Interviewer: How does a small helical binder grip a site that mixes aromatic rings, charged side chains and exposed loop backbone? The target is the phosphoribosyltransferase Apt: MSPSDSLSVLQDSLRDSPIIWKGDYPYFIHPISDGIPRMDADVLRATRDLIVEMVDWSKVDLVVSIEAMGLPLLAAVGDATGKPTVVIRKRQYGMEGEVQVDVATGYSQSTTYINDIKPGERILIVDDVISTGGTLEPILATLEEMGVILQDIVIAIEKGEGRERLAKERPDWPIRTLARIDIIDGRVEILR

The starting binder is: NEREEAKELIEELLRLLYILEREGAKKNRELIHMTRDMIFDIVKQYIDDEDEEAQWIIWKLFA

The two are predicted to dock like this:
């Protein structure tokens, strides 16, 4: 499947997202971000293929994602490329070398824990959504402090200003997104 | 009670947030940021960590 075909599949699935309204604020619901409605295999394949095509795999030692909804993408990419994968968890295990991500500086309600990522490793981070960047930013900062190389960062869905803000503040962080959306007149619109 | 009043205020802030975004996210960037911060603070101070709806709102807004 060509990259333009894959992008169209992802974009069309986003356009079809149900909208839930809370306090007159609209939220889109999508299988990549929410695990519901059910994931069409073509959507997962298209999203995987977009990620795989854009990354130089000779420069990636490890693929990393954050629970929960980054994990379908992580598994699909790891299987397609043969690269090892690891999950940043919300559960503390207490293993040697475990690093706690400091949530006092972010909007996350959950502390996360990094295990089995070593200094000098070149990682791809894959995740489902970036909005403000409040979840991602403290994780990236912690990985950088550990001496991990942020080789590439690919997020499927961008909604809001977080990617642009981080691109200004940290132009050294290679954050890329597959689709940028907004909700206009009760529908998901593709901006880019 | 305080919890119910906090939930009503969150709903009003969400309404304001959407209005600000529709008027122009670039134009209203600081007001949008302040409004999100107010929602976050109200949830942290007045809403039970076990309240799944409030935590879902935070999760969706601050990804």
């Amino acid at each position: 499947m060509s990259p333009s075909d894959s992008l169209s599949v992802l974009q069309d699935s986003l356009r079809d997202s149900p909208i839930i309204w809370k306090g007159d604020y609209p939220y889109f619901i999508h299988p990549i971000s929410d695990g519901i409605p059910r994931m069409d295999a073509d959507v997962l394949r298209a999203t995987r293929d977009l990620i795989v095509e854009m990354v130089d795999w000779s420069k990636v030692d490890l693929v990393v994602s954050i629970e929960a909804m980054g994990l379908p993408l992580l598994a699909a990419v790891g299987d397609a490329t043969g690269k090892p994968t690891v999950v940043i968890r919300k559960r503390q295990y207490g293993m040697e070398g475990e690093v706690q991500v400091d949530v006092a500086t972010g909007y996350s309600q959950s502390t996360t824990y990094i295990n089995d990522i070593k200094p000098g490793e070149r990682i791809l981070i894959v995740d489902d959504v970036i909005s403000t960047g409040g979840t991602l930013e403290p994780i990236l900062a912690t990985l950088e402090e550990m001496g991990v190389i942020l080789q590439d960062i690919v997020i499927a869905i961008e909604k809001g200003e977080g990617r642009e803000r981080l691109a200004k503040e940290r132009p050294d962080w290679p954050i890329r997104t597959l689709a940028r959306i907004d909700i206009i007149d009760g529908r998901v619109e593709i901006l880019r | 009670n305080e919890r119910e009043e906090a939930k009503e205020l969150i709903e009003e802030l969400l309404r304001l947030l959407y209005i600000l975004e529709r008027e122009g996210a670039k134009k209203n960037r600081e007001l949008i940021h302040m409004t999100r911060d107010m929602i976050f603070d109200i949830v942290k101070q007045y809403i039970d960590d076990e309240d799944e709806e409030a935590q879902w709102i935070i999760w969706k807004l601050f990804a």

Designer: It has to balance packing against hydrogen bonding and charge. Every structure and effect here comes from a prediction of the interface, not a measurement.

Interviewer: Take Ala63His. The binder's terminal alanine hydrogen-bonds, backbone to backbone, with target Ser131, Thr132 and Gly133.

Designer: Computed binding goes down. Histidine reaches target Val129 but loses the Gly133 bond, so its bulk probably unseats the terminus.

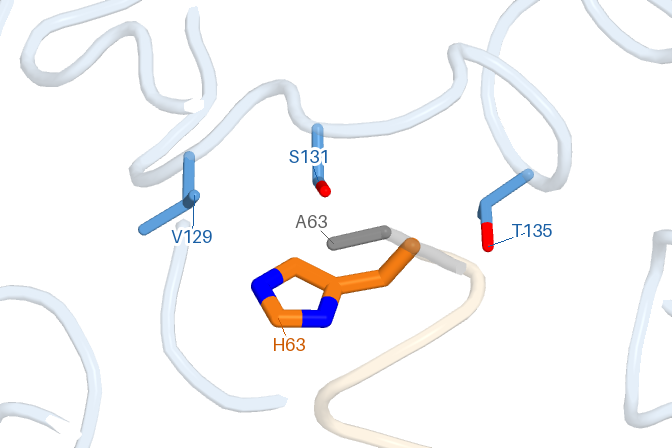
Ala63His near target Val129 and Ser131, with the old side chain gray, the new orange and target residues blue. These views use one predicted model apiece and draw its polar contacts as dashes; the description keeps to bonds found in a majority of the models.

Interviewer: And Asp37Asn+Lys60Leu? The aspartate bonds to target Tyr107, while the lysine meets target Tyr27, Asp34 and the Phe28 backbone.

Designer: That candidate ranks far lower, with no reliable placement. Leucine cannot make lysine's salt bridge or hydrogen bond, though either mutation could be responsible.

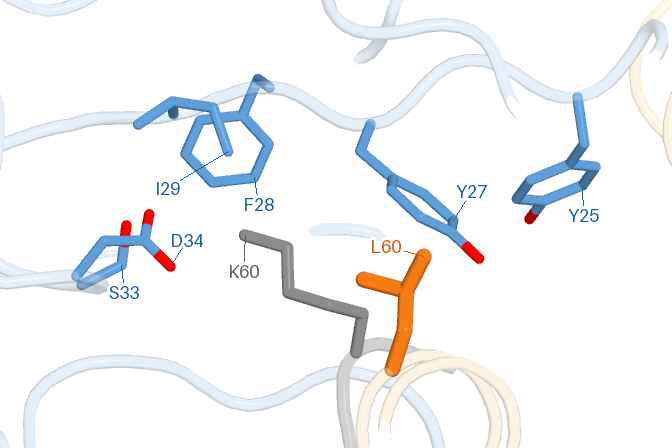
Lys60Leu near target Tyr27, Phe28 and Asp34.

Interviewer: Leu17Pro+Glu53Asp changes a leucine against target Tyr25 and a glutamate paired with target Lys22.

Designer: Computed binding drops sharply, and the pose is uncertain. Proline plausibly disrupts the first helix, but the shorter acid may also contribute.

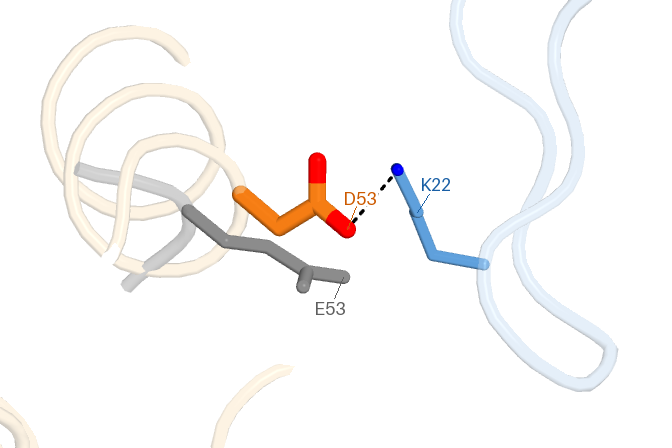
Glu53Asp beside target Lys22.

Interviewer: What about Arg22Gln+Ala63His? The arginine pairs with target Asp182, and the alanine holds the target's Ser131 loop.

Designer: It underperforms in silico. Glutamine trades the salt bridge for a bond to target Ile183's backbone, and histidine again loses target Gly133. Histidine alone could explain the decline.

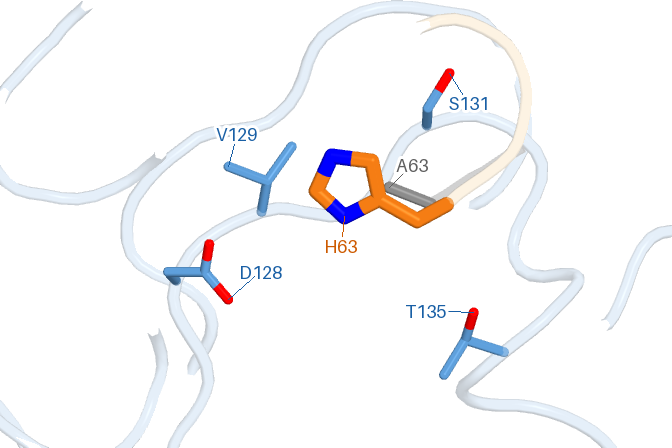
Ala63His near target Asp128, Val129 and Ser131.

Interviewer: In Leu17Met+Tyr18Ser, both original residues touch target Tyr25, and the tyrosine also meets target Trp21 and Pro26.

Designer: This ranks much lower and yields no trustworthy pose. Serine probably leaves that patch uncovered, although methionine's share is unknown.

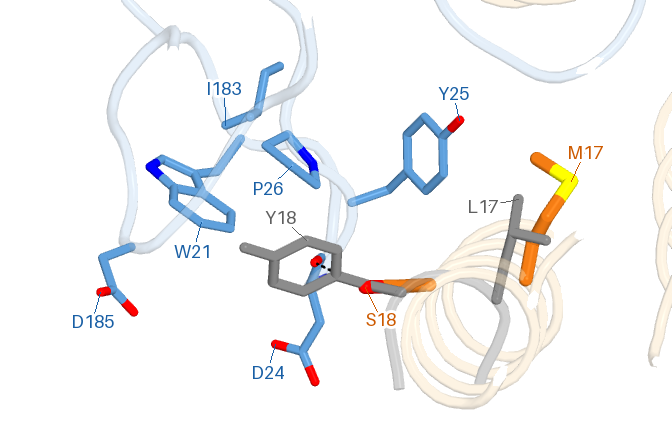
Leu17Met+Tyr18Ser near target Trp21, Tyr25 and Pro26.

Interviewer: Leu14Trp+Arg36Asn? The leucine rests against target Lys22, Gly23 and Tyr25; the arginine touches target Thr132 and pairs with Glu161.

Designer: Computed binding falls. Tryptophan bonds to target Tyr27, but the first helix loses contact with target Gly23, and asparagine gives up the salt bridge. Crowding or lost charge could be the cause.

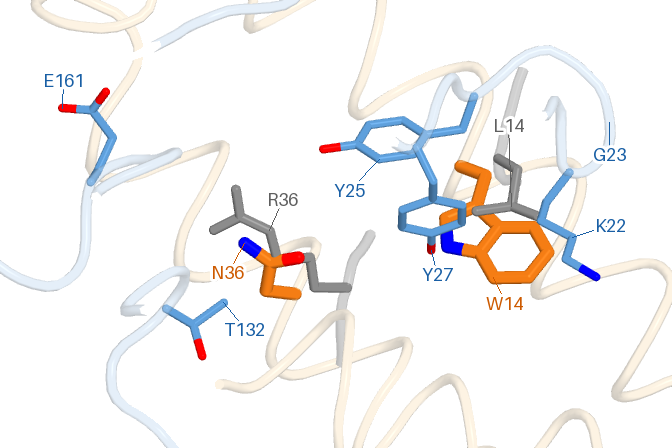
Leu14Trp+Arg36Asn near target Gly23, Tyr27 and Glu161.

Interviewer: Ala25Arg changes a binder loop residue that only grazes target Glu161.

Designer: It ranks higher and becomes the parent, the design that further mutations build on and are compared with. Arginine forms salt bridges with target Glu161 and Asp182, which apparently outweigh repulsion from nearby target Lys159.

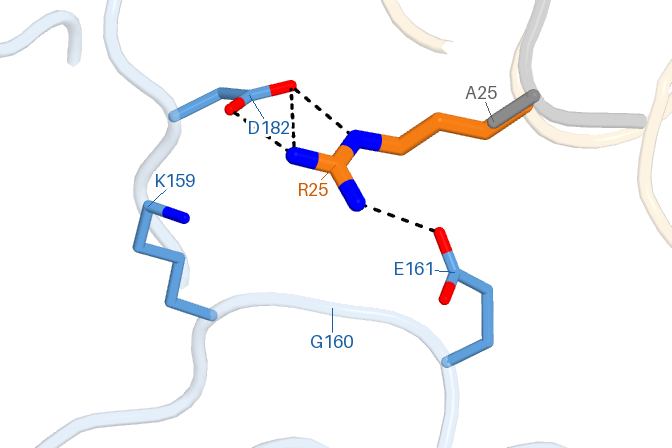
Ala25Arg among target Lys159, Glu161 and Asp182.

Interviewer: And Ile32Lys+Trp59Glu? The isoleucine brushes target Glu161, and the tryptophan has no consistent partner.

Designer: The ranking holds about level, so the parent stays. Lysine pairs with target Glu161 while binder Arg25 shifts to target Glu164, suggesting that salt bridges are rearranged without net benefit.

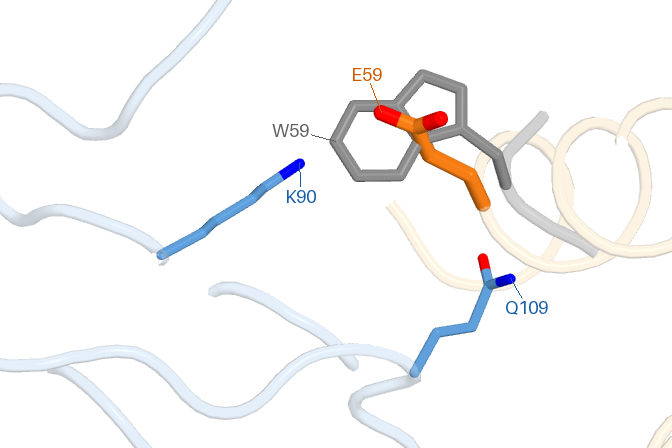
Trp59Glu near target Lys90 and Gln109.

Interviewer: Ile58Tyr alters a third-helix residue lying against target Gln109.

Designer: It ranks lower. Tyrosine bonds to the backbone of target Tyr107 and Gln109, but binder Glu53 loses target Lys22 and binder Leu61 loses target Tyr27. The larger ring may displace the helix.

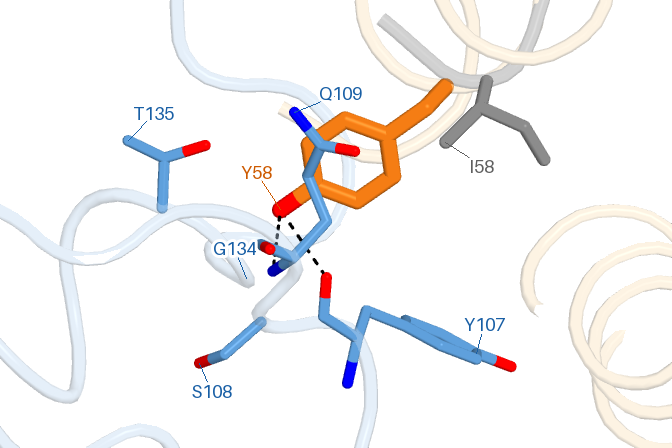
Ile58Tyr beside target Tyr107 and Gln109.

Interviewer: What of Tyr18Leu? In this parent, the tyrosine covers target Trp21, Tyr25 and Pro26 and bonds to the Ile183 backbone.

Designer: Computed binding declines. Leucine keeps target Tyr25 and Pro26 but loses Trp21 and Ile183, so a flat, polar ring may suit this spot better.

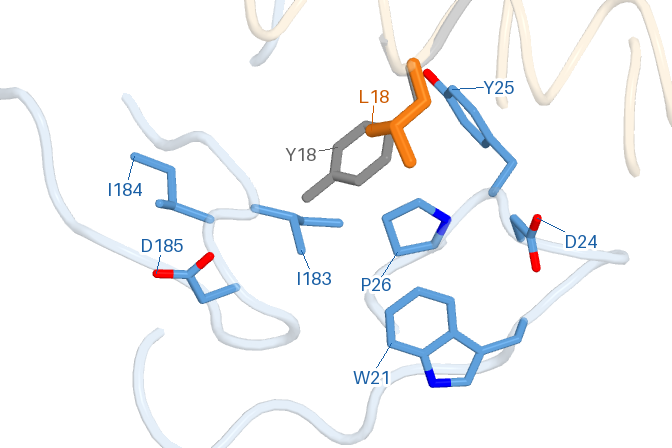
Tyr18Leu near target Trp21, Pro26 and Ile183.

Interviewer: Glu11Gly removes a first-helix side chain touching target Gly23.

Designer: Computed binding is essentially unchanged, and the parent is kept. Glycine scarcely reaches that residue, so the contact seems dispensable.

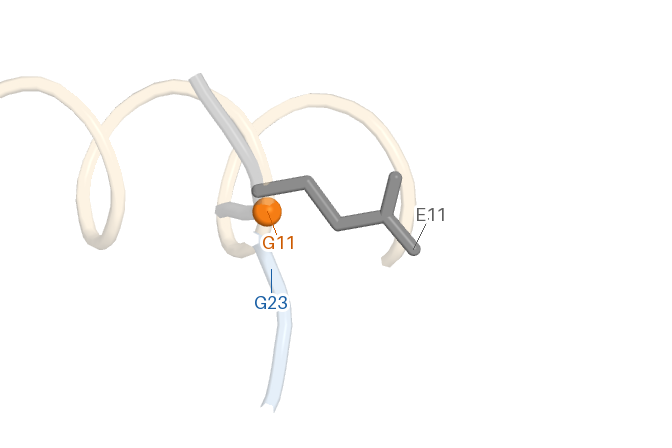
Glu11Gly beside target Gly23.

Interviewer: Tyr18Phe+Phe62Tyr? The tyrosine sits on the target's Trp21 patch and bonds to Ile183; the phenylalanine touches target Tyr107 and bonds through its backbone to Thr132.

Designer: The pair underperforms badly in silico. Binder Phe18 keeps the packing without the hydrogen bond, while binder Tyr62 and Asp37 lose target Tyr107. Either the removed hydroxyl or the added one could matter.

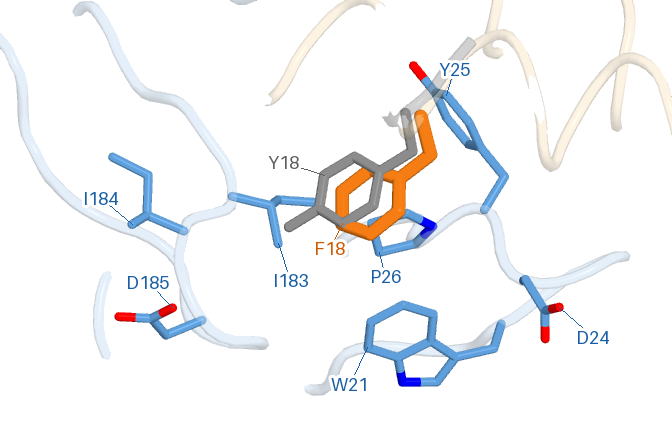
Tyr18Phe near target Trp21, Tyr25 and Ile183.

Interviewer: Phe40Arg+Trp59Arg replaces a second-helix ring against target Tyr107 and Gln109, along with the unpartnered tryptophan.

Designer: Computed binding goes up, making this the parent. The arginines only skim target Thr105 and Lys90, respectively. Binder Gln55 takes over target Tyr107 from binder Asp37, and binder Trp56 gains target Ile20. The benefit may be indirect, and neither mutation can be credited alone.

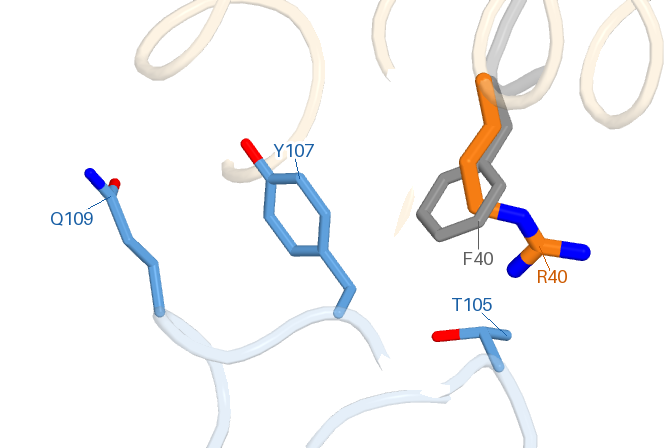
Phe40Arg near target Thr105, Tyr107 and Gln109.

Interviewer: How about Tyr18His+Lys60Arg? The tyrosine still holds the target's Trp21 patch and Ile183, and the lysine meets target Tyr27 and Asp34.

Designer: It ranks about the same and is not carried forward. Histidine loses target Trp21 and Ile183; arginine keeps lysine's partners and adds target Phe28's backbone. A smaller polar ring may suffice, or arginine may compensate.

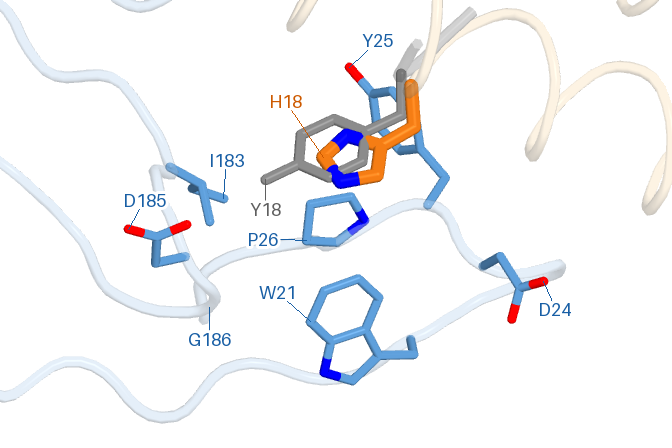
Tyr18His near target Trp21, Tyr25 and Pro26.

Interviewer: Trp56Phe changes a third-helix ring nestled among target Ile20, Lys22, Tyr27 and Ile29.

Designer: Computed binding falls steeply. Phenylalanine touches the same residues, so the local contacts don't explain it. A smaller ring may fill the space less well, and binder Tyr18 also loses its bond to target Ile183.

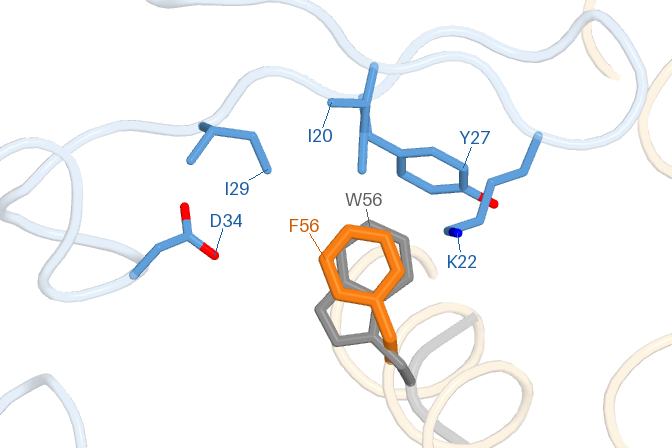
Trp56Phe among target Ile20, Lys22, Tyr27 and Ile29.

Interviewer: What does Ala63His do in this parent, where alanine still bonds to target Ser131, Thr132 and Gly133?

Designer: It ranks far lower. Histidine bonds to target Asp128 and Val129 instead, and binder Phe62 loses its backbone bond to target Thr135. The new bonds seem a poor substitute for the backbone pairing.

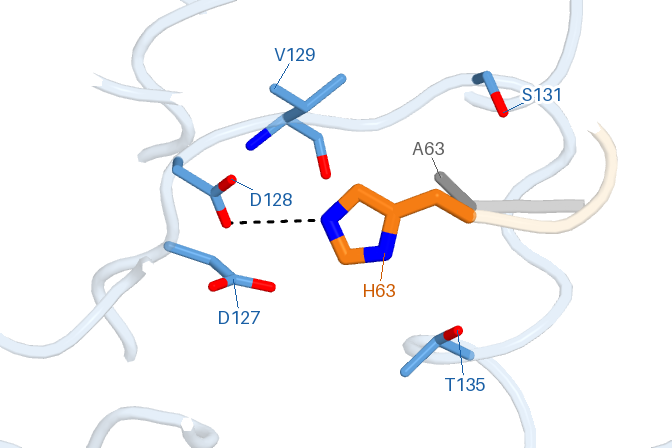
Ala63His near target Asp128, Val129 and Thr135.

Interviewer: And Asp49Lys, in a binder loop whose backbone bonds to target Gln109?

Designer: The candidate underperforms heavily in silico. Lysine finds no lasting partner, and binder Arg25 loses target Glu161. Reversing the charge may reshape the loop, though the contacts hardly explain so large a drop.

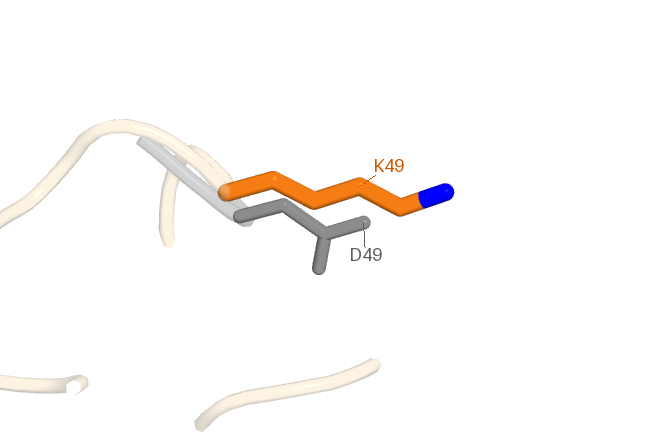
Asp49Lys, with no target residue close enough to draw.

Interviewer: Which design comes out best overall?

Designer: Ala25Arg+Phe40Arg+Trp59Arg ranks far higher than the start, with a confidently predicted interface. Its sequence is: NEREEAKELIEELLRLLYILEREGRKKNRELIHMTRDMIRDIVKQYIDDEDEEAQWIIRKLFA

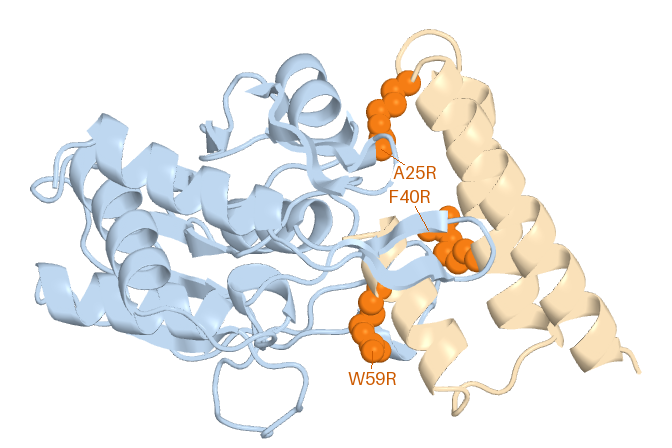
The final complex, with the target pale blue, the binder pale orange and the mutated side chains as orange spheres.

Interviewer: So what does this target want from a binder?

Designer: The predictions favor large rings on the target's strand residues: binder Trp56 against Ile20, Tyr27 and Ile29, and binder Tyr18 against Trp21, Tyr25 and Pro26, though histidine is tolerated there alongside Lys60Arg. Binder Leu14, Leu17 and Leu61 surround target Tyr25.

They also favor positive side chains facing the target's acids, with binder Arg22, Arg25 and Arg36 at Asp182 or Glu161, and binder Lys60 at Asp34. Arginines at binder positions 40 and 59 help when introduced together. A small Ala63 appears to let the binder's terminal backbone pair with the target's Ser131 loop.

In the binder, they argue against shrinking Trp56, reversing Asp49's charge, or placing bulky rings at positions 58 and 63, even when those rings make new hydrogen bonds.